Tuning a minibinder against a DMP19 domain protein

The target is the DNA mimic protein DMP19 C-terminal domain-containing protein from Bacteroidota.

Target sequence: MINQTRISSSMKISKPIILFFILMNIFSFLNCTTKNQHKIGTYKEVKNTLKESKQPEKTPVGDIEELEGEVNNGGFNQYFFNSSGQNCFATLKLLKEKKKYKTAKLLEEAINLINPNHLSEEELIKKIRNREVEELDDDTISEKLNKLDELFYKNPDGI

Starting binder: DSKKAVKKANQDLLKAMRKLQRALNKLEEAEDSGADEEEYNRLADDVEEAYEDFEEAAEEFARV

Predicted starting complex, target first:
Amino acid sequence: MINQTRISSSMKISKPIILFFILMNIFSFLNCTTKNQHKIGTYKEVKNTLKESKQPEKTPVGDIEELEGEVNNGGFNQYFFNSSGQNCFATLKLLKEKKKYKTAKLLEEAINLINPNHLSEEELIKKIRNREVEELDDDTISEKLNKLDELFYKNPDGI
Amino acid sequence: DSKKAVKKANQDLLKAMRKLQRALNKLEEAEDSGADEEEYNRLADDVEEAYEDFEEAAEEFARV
């Protein structure tokens, strides 16, 4: 039987790609309108569309298959971009409960890279939800996350 | 190789999307707080710049 998680990861259209198509349609309209003088009305439409694409607040739930799917598809960078990132602490706890300690260490290191100021779990999850984790824009942090991705691909705990 | 290029292009696209989202959030906050026209127009220009960067990243992603 083919592993369902592996098939899902390779066949999924990720949320960044979906958001890309939404934004392209909106900003194609903006490019066709008059420059600057009507921006306020146009940006109201963009703001409303973006509000609808915001990740909803949710109660975090541990999900190891979600972690595997997101990291194997687009790395920890994608994991923290998508709604999956709101689950990062619950998934870390689940990994430890299931004795997946090498994988838990990788996830914990990834969390520390994007939370250098040691924000509370609640505050970091809020920043993830709103796409306000500016550390993900830093090339040095992104390269360190890429190194953690490579270790994750080796699947050290057999998840 | 092509997998590395796809991953890099995907990460660049995610970065551009985050920056665009933050620029839009700042414009929304300025609108809600009653920022003057000069500040609003500056933030609107930032959104346009972030959108242009997003388009460039999306075009590069489509090429890989």

Every structure and every effect on binding described here comes from computation, with no laboratory measurement behind it.

What does Q11N do in the binder's first helix, where Gln11 rests against target Asn77 and hydrogen-bonds to Asn146? Predicted affinity rises, and this variant becomes the parent sequence, the base for further mutations. Asn11 keeps both contacts, while binder Arg18 and Arg22 now reach target Arg131, and binder Asn25 bonds to the backbone of target Asn130. The shorter amide may let the helix settle closer.

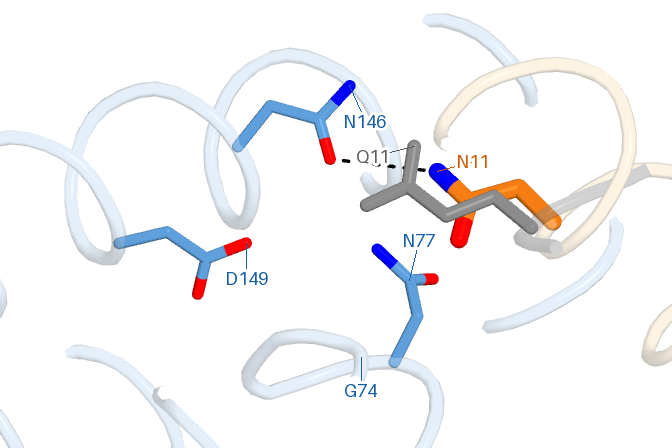
Q11N is shown with the old side chain gray, the new one orange, and target Asn77, Asn146 and Asp149 blue. Each close-up shows one of several predicted models, with close polar atoms joined by dashes; the text follows the consensus of the predictions, so the two can differ.

How does K7R/R18V/Y40R fare? Binder Lys7 bonds to target Asp149 and Tyr153, Arg18 meets target Phe81, Arg131, Leu136 and Asp137, and Tyr40, in the second helix, touches target Ile40. Predicted affinity falls sharply. The binder sits differently, with Arg7 against target Asn73 and Arg40 lacking a steady partner. Val18 still packs but loses arginine's salt bridge and backbone hydrogen bond, plausibly part of the cost.

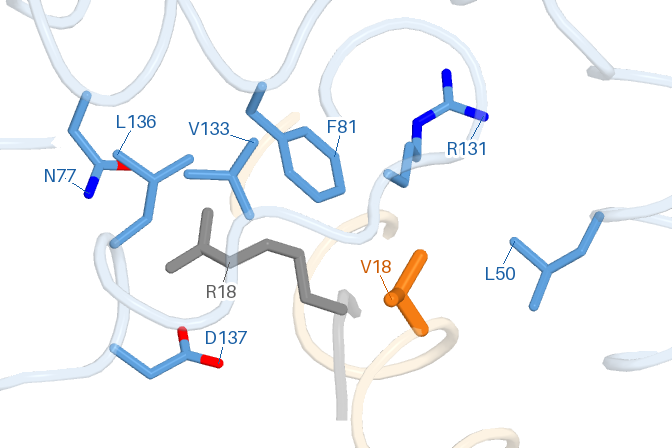
R18V appears among target Phe81, Arg131, Leu136 and Asp137.

What about K7E/E31L/A58E, given that binder Lys7 and Glu31 form salt bridges with target Asp149 and Lys47, and Ala58 touches target Phe20? There is a large fall in predicted affinity, and the binder cannot be placed reliably. Removing two charge pairs and putting an acid beside an aromatic ring could each contribute.

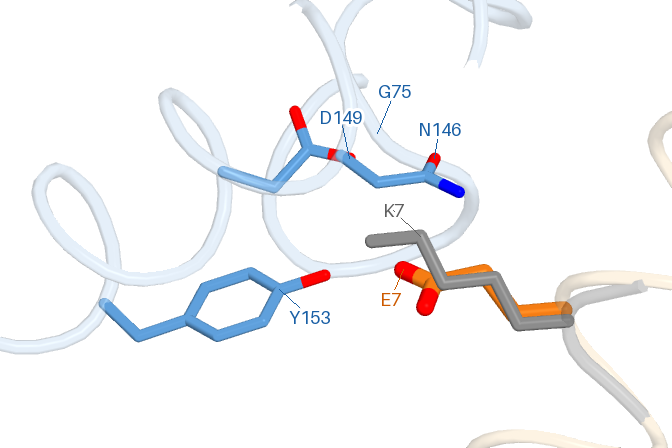
K7E is overlaid on the parent's pose near target Asp149 and Tyr153.

What follows from K15H/K19R/E48T? Binder Lys15 pairs with target Asp139, both lysines touch target Asp137, and Glu48 grazes target His38 and Tyr43. Predicted affinity falls. His15 bonds to the backbone of target Leu136, Arg19 and Thr48 make only glancing contacts, and the binder shifts. A mostly neutral histidine may suit this acidic patch less well than lysine.

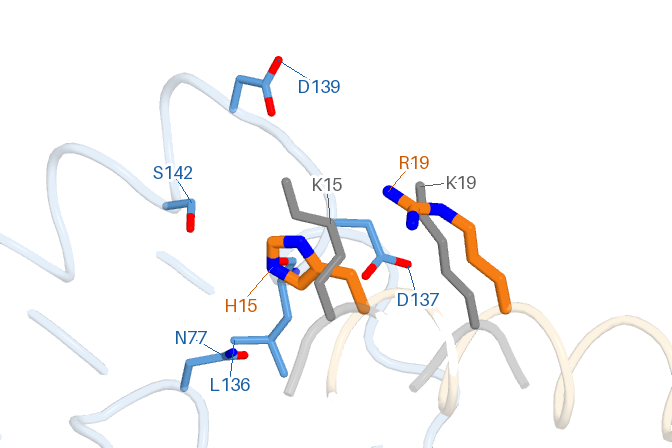
K15H/K19R is drawn with target Leu136, Asp137 and Asp139.

Where does N11D/R18F/L24T lead? Binder Asn11 bonds to target Asn146, Arg18 to target Leu136 and Asp137, and Leu24 lies against target Val46 and Leu50. Predicted affinity falls here too. Asp11 keeps its hydrogen bond and Thr24 meets target Lys47 and Leu50. Phe18 adds contact with target Val133, which perhaps cannot repay the loss of arginine's polar bonds.

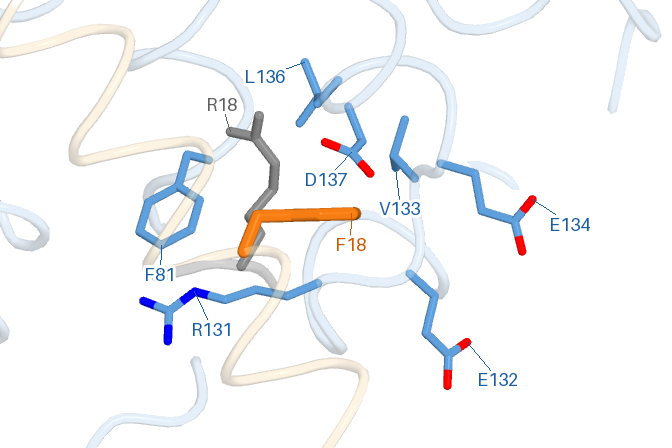
R18F is shown beside target Phe81, Val133, Leu136 and Asp137.

What comes of K15N/N25Y/A58V? Binder Lys15 engages target Asp137 and Asp139, Asn25 hydrogen-bonds to target Lys54, Asn130 and Glu132, and Ala58 contacts target Phe20. Predicted affinity falls steeply. No trustworthy arrangement emerges, so the lost charge and disrupted hydrogen bonds are only candidate causes.

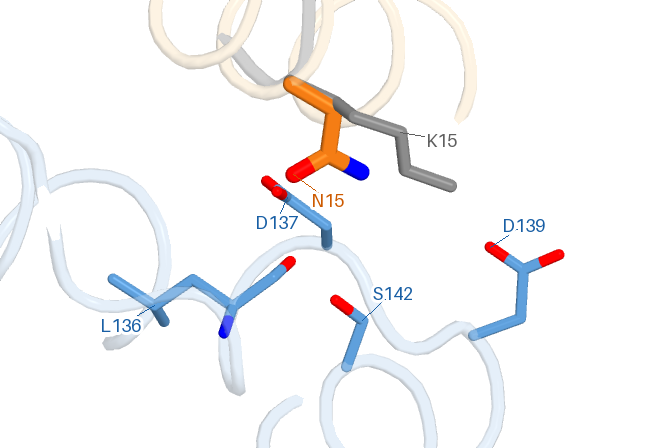
K15N is superimposed on the parent's pose beside target Asp137 and Asp139.

How about R18M/N41Y, when binder Arg18 bonds to target Leu136 and Asp137, and Asn41 has no steady partner? The fall in predicted affinity is large. Met18 packs against target Phe81, Arg131, Val133 and Leu136 without polar bonds, and binder Gln21 and Arg22 lose contact with target Arg131. Tyr41 also lacks a partner, making position 18 the likelier cause, though it is not tested alone.

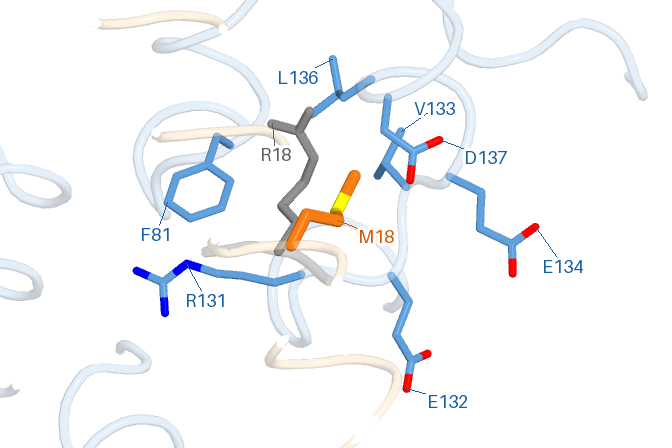
R18M appears with target Phe81, Arg131, Val133 and Asp137.

What is the effect of K7D/Y51R/F61H? Binder Lys7 pairs with target Asp149, Tyr51 touches target Phe27 and bonds to its backbone, and Phe61 meets target Ile17. Predicted affinity falls a long way. In a shifted pose, Asp7 merely touches target Asn146, Arg51 lies along target Phe27 and Leu30, and His61 has no lasting contact. Both the charge reversal and the lost hydrophobic contact may matter.

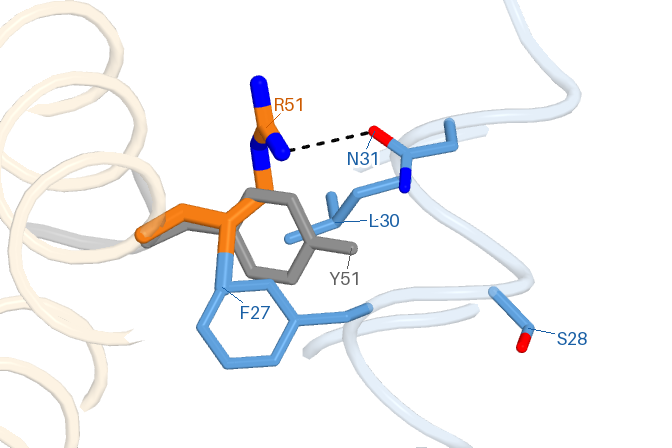
Y51R is drawn near target Phe27 and Leu30.

What happens with E48Y/Y51H, where binder Glu48 skims target His38 and Tyr43, and Tyr51 leans on and bonds to target Phe27? Predicted affinity rises, and both mutations join the parent sequence. His51 still touches Phe27, without the hydrogen bond, and Tyr48 finds no steady partner, so local contacts do not explain the gain. It may be indirect, since binder Gln21, Glu28 and Glu31 gain contacts with target Ser53, Leu50 and Tyr43, respectively.

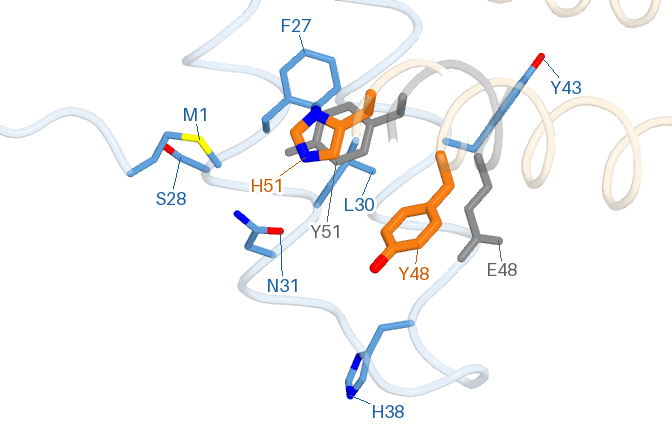
E48Y/Y51H is shown with target Phe27, His38 and Tyr43.

With binder His51 now against target Phe27, what does H51E do alone? Predicted affinity falls. Glu51 keeps that contact, but the binder moves, and its Lys15 and Gln21 lose hydrogen bonds to target Asp137 and Ser53. A carboxylate is probably a poorer neighbour for the aromatic ring.

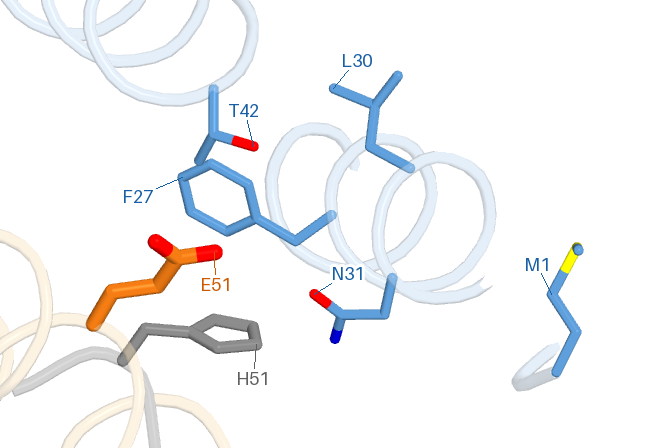
H51E appears beside target Phe27 and Leu30.

Which way does E28R/D46E go? Binder Glu28 touches target Leu50 and pairs with Lys54, while binder Asp46 has no stable target contact. Predicted affinity falls heavily. Glu46 remains unengaged, but Arg28 brings a positive charge close to target Lys54, and the pose shifts. Turning attraction into repulsion is the likely problem.

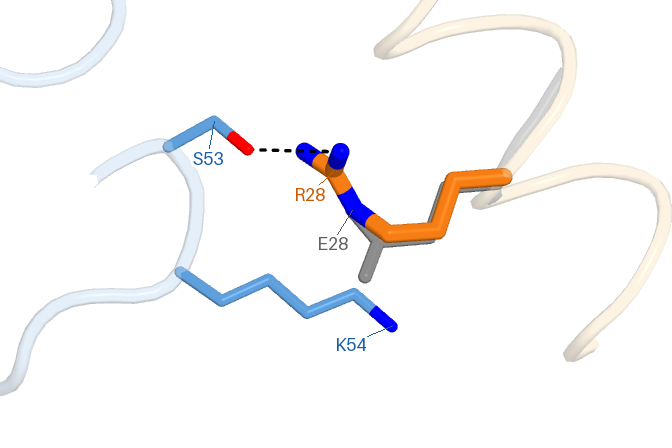
E28R is shown near target Ser53 and Lys54, with the old binder laid onto the new pose.

What should we expect of N11Y/L14D/R22N? Binder Asn11 bonds to target Asn146, Leu14 nestles among target Pro16, Asn77, Gln78 and Phe81, and Arg22 contacts the target's Arg131 loop and pairs with Asp137. A steep fall in predicted affinity follows, with no dependable pose. Burying an acid at 14 could be costly, as could extra bulk at 11 or the missing charge at 22.

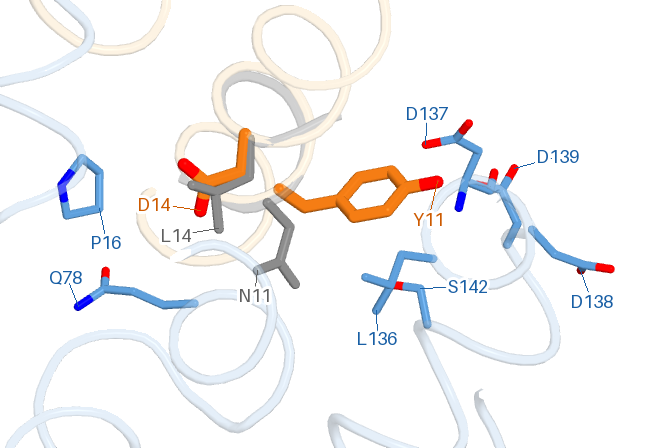
N11Y/L14D is overlaid on the parent's pose with target Pro16, Gln78 and Asp137.

How does E29D/H51E compare, given that binder Glu29 sits near the similarly charged target Glu132, and His51 touches target Phe27? Predicted affinity falls far below that of the parent sequence. Asp29 has no steady contact, Glu51 adds a hydrogen bond to target His38, and the binder shifts. Since H51E alone costs less, E29D seems to add harm, for reasons the contacts leave unclear.

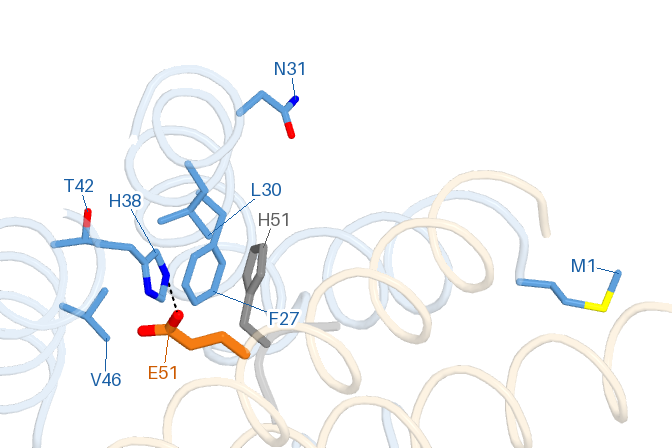
H51E is drawn with target Phe27, Leu30 and His38.

What does N10F/K19H/Y40L bring? Binder Asn10 hydrogen-bonds to target Gln78, Lys19 touches target Asp137, and Tyr40 brushes target Tyr43. Predicted affinity rises, and all three enter the parent sequence. Phe10 fits against target Ile18, Ile22, Gly74 and Gln78, Leu40 rests on target Tyr43, and His19 has no steady partner. The shifted pose also brings binder Met17 onto target Ile22 and Ile26. Added hydrophobic packing plausibly helps, though no single mutation can be credited.

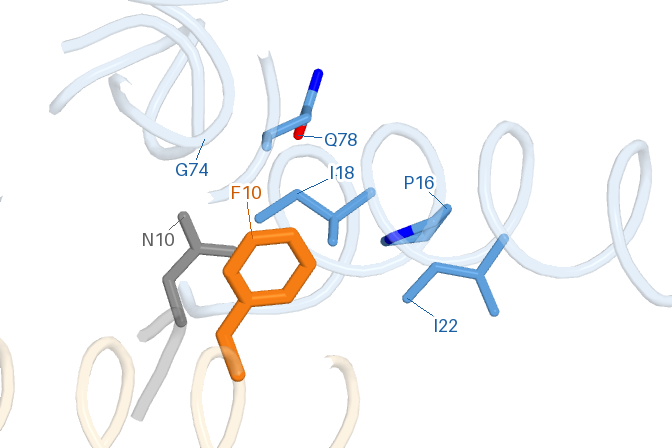
N10F appears among target Ile18, Ile22, Gly74 and Gln78.

What results from L14I/N25L, when binder Leu14 lies against target Asn77 and Phe81, and Asn25 bonds to target Asn130 and Glu132? Predicted affinity falls sharply, and the binder's placement becomes uncertain. Leucine cannot make asparagine's side-chain hydrogen bonds, and isoleucine's branching may fit poorly at 14.

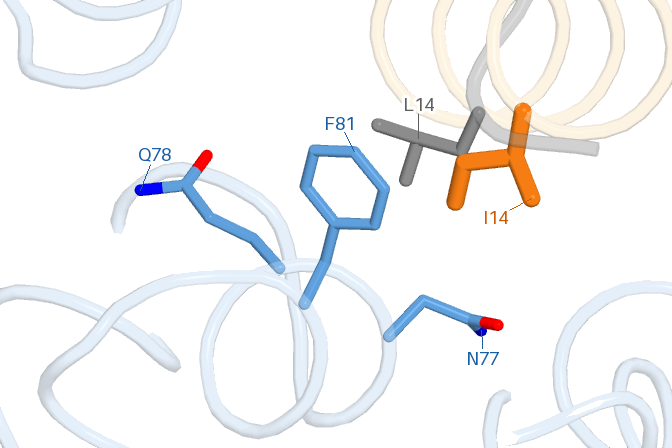
L14I is shown with target Asn77, Gln78 and Phe81.

How does R18D/Q21T/L24I turn out? Binder Arg18 pairs with target Asp137, Gln21 bonds to target Ser53 and Arg131, and Leu24 contacts target Phe29, Thr49 and Leu50. Predicted affinity falls greatly, leaving no reliable pose. Asp18 may repel target Asp137, and two beta-branched residues may weaken the helix.

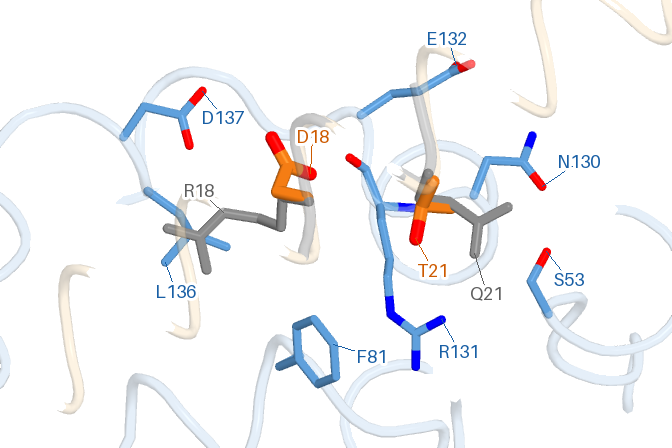
R18D/Q21T is superimposed on the parent's pose near target Ser53, Arg131 and Asp137.

The best design carries N10F/Q11N/K19H/Y40L/E48Y/Y51H, and its predicted affinity is far above the starting binder's.

Final binder: DSKKAVKKAFNDLLKAMRHLQRALNKLEEAEDSGADEEELNRLADDVYEAHEDFEEAAEEFARV

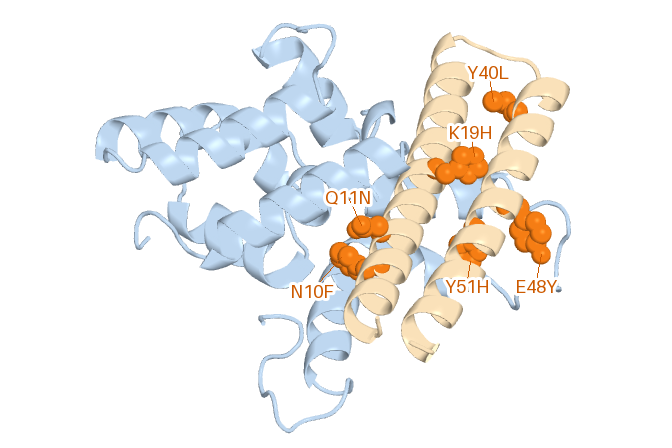
The final complex has the target in pale blue, the binder in pale orange and the mutated side chains as orange spheres.

The predictions favor a binder whose first helix carries most of the interface. They favor positive side chains at 7, facing target Asp149, and at 15, 18 and 22, around target Asp137, with acids at 28 and 31 facing target Lys54 and Lys47. Hydrophobic residues at 10, 14, 17 and 24 cover target Ile18, Ile22, Phe81 and Leu50, while amides at 11, 21 and 25 supply hydrogen bonds. Single mutations support asparagine over glutamine at 11 and histidine over glutamate at 51; the other preferences are inferred from combined mutations and modelled contacts. The predictions discourage replacing binder Arg18, which fares poorly in every combination tried, placing like charges against the target's charged residues, and putting acids against its aromatic rings.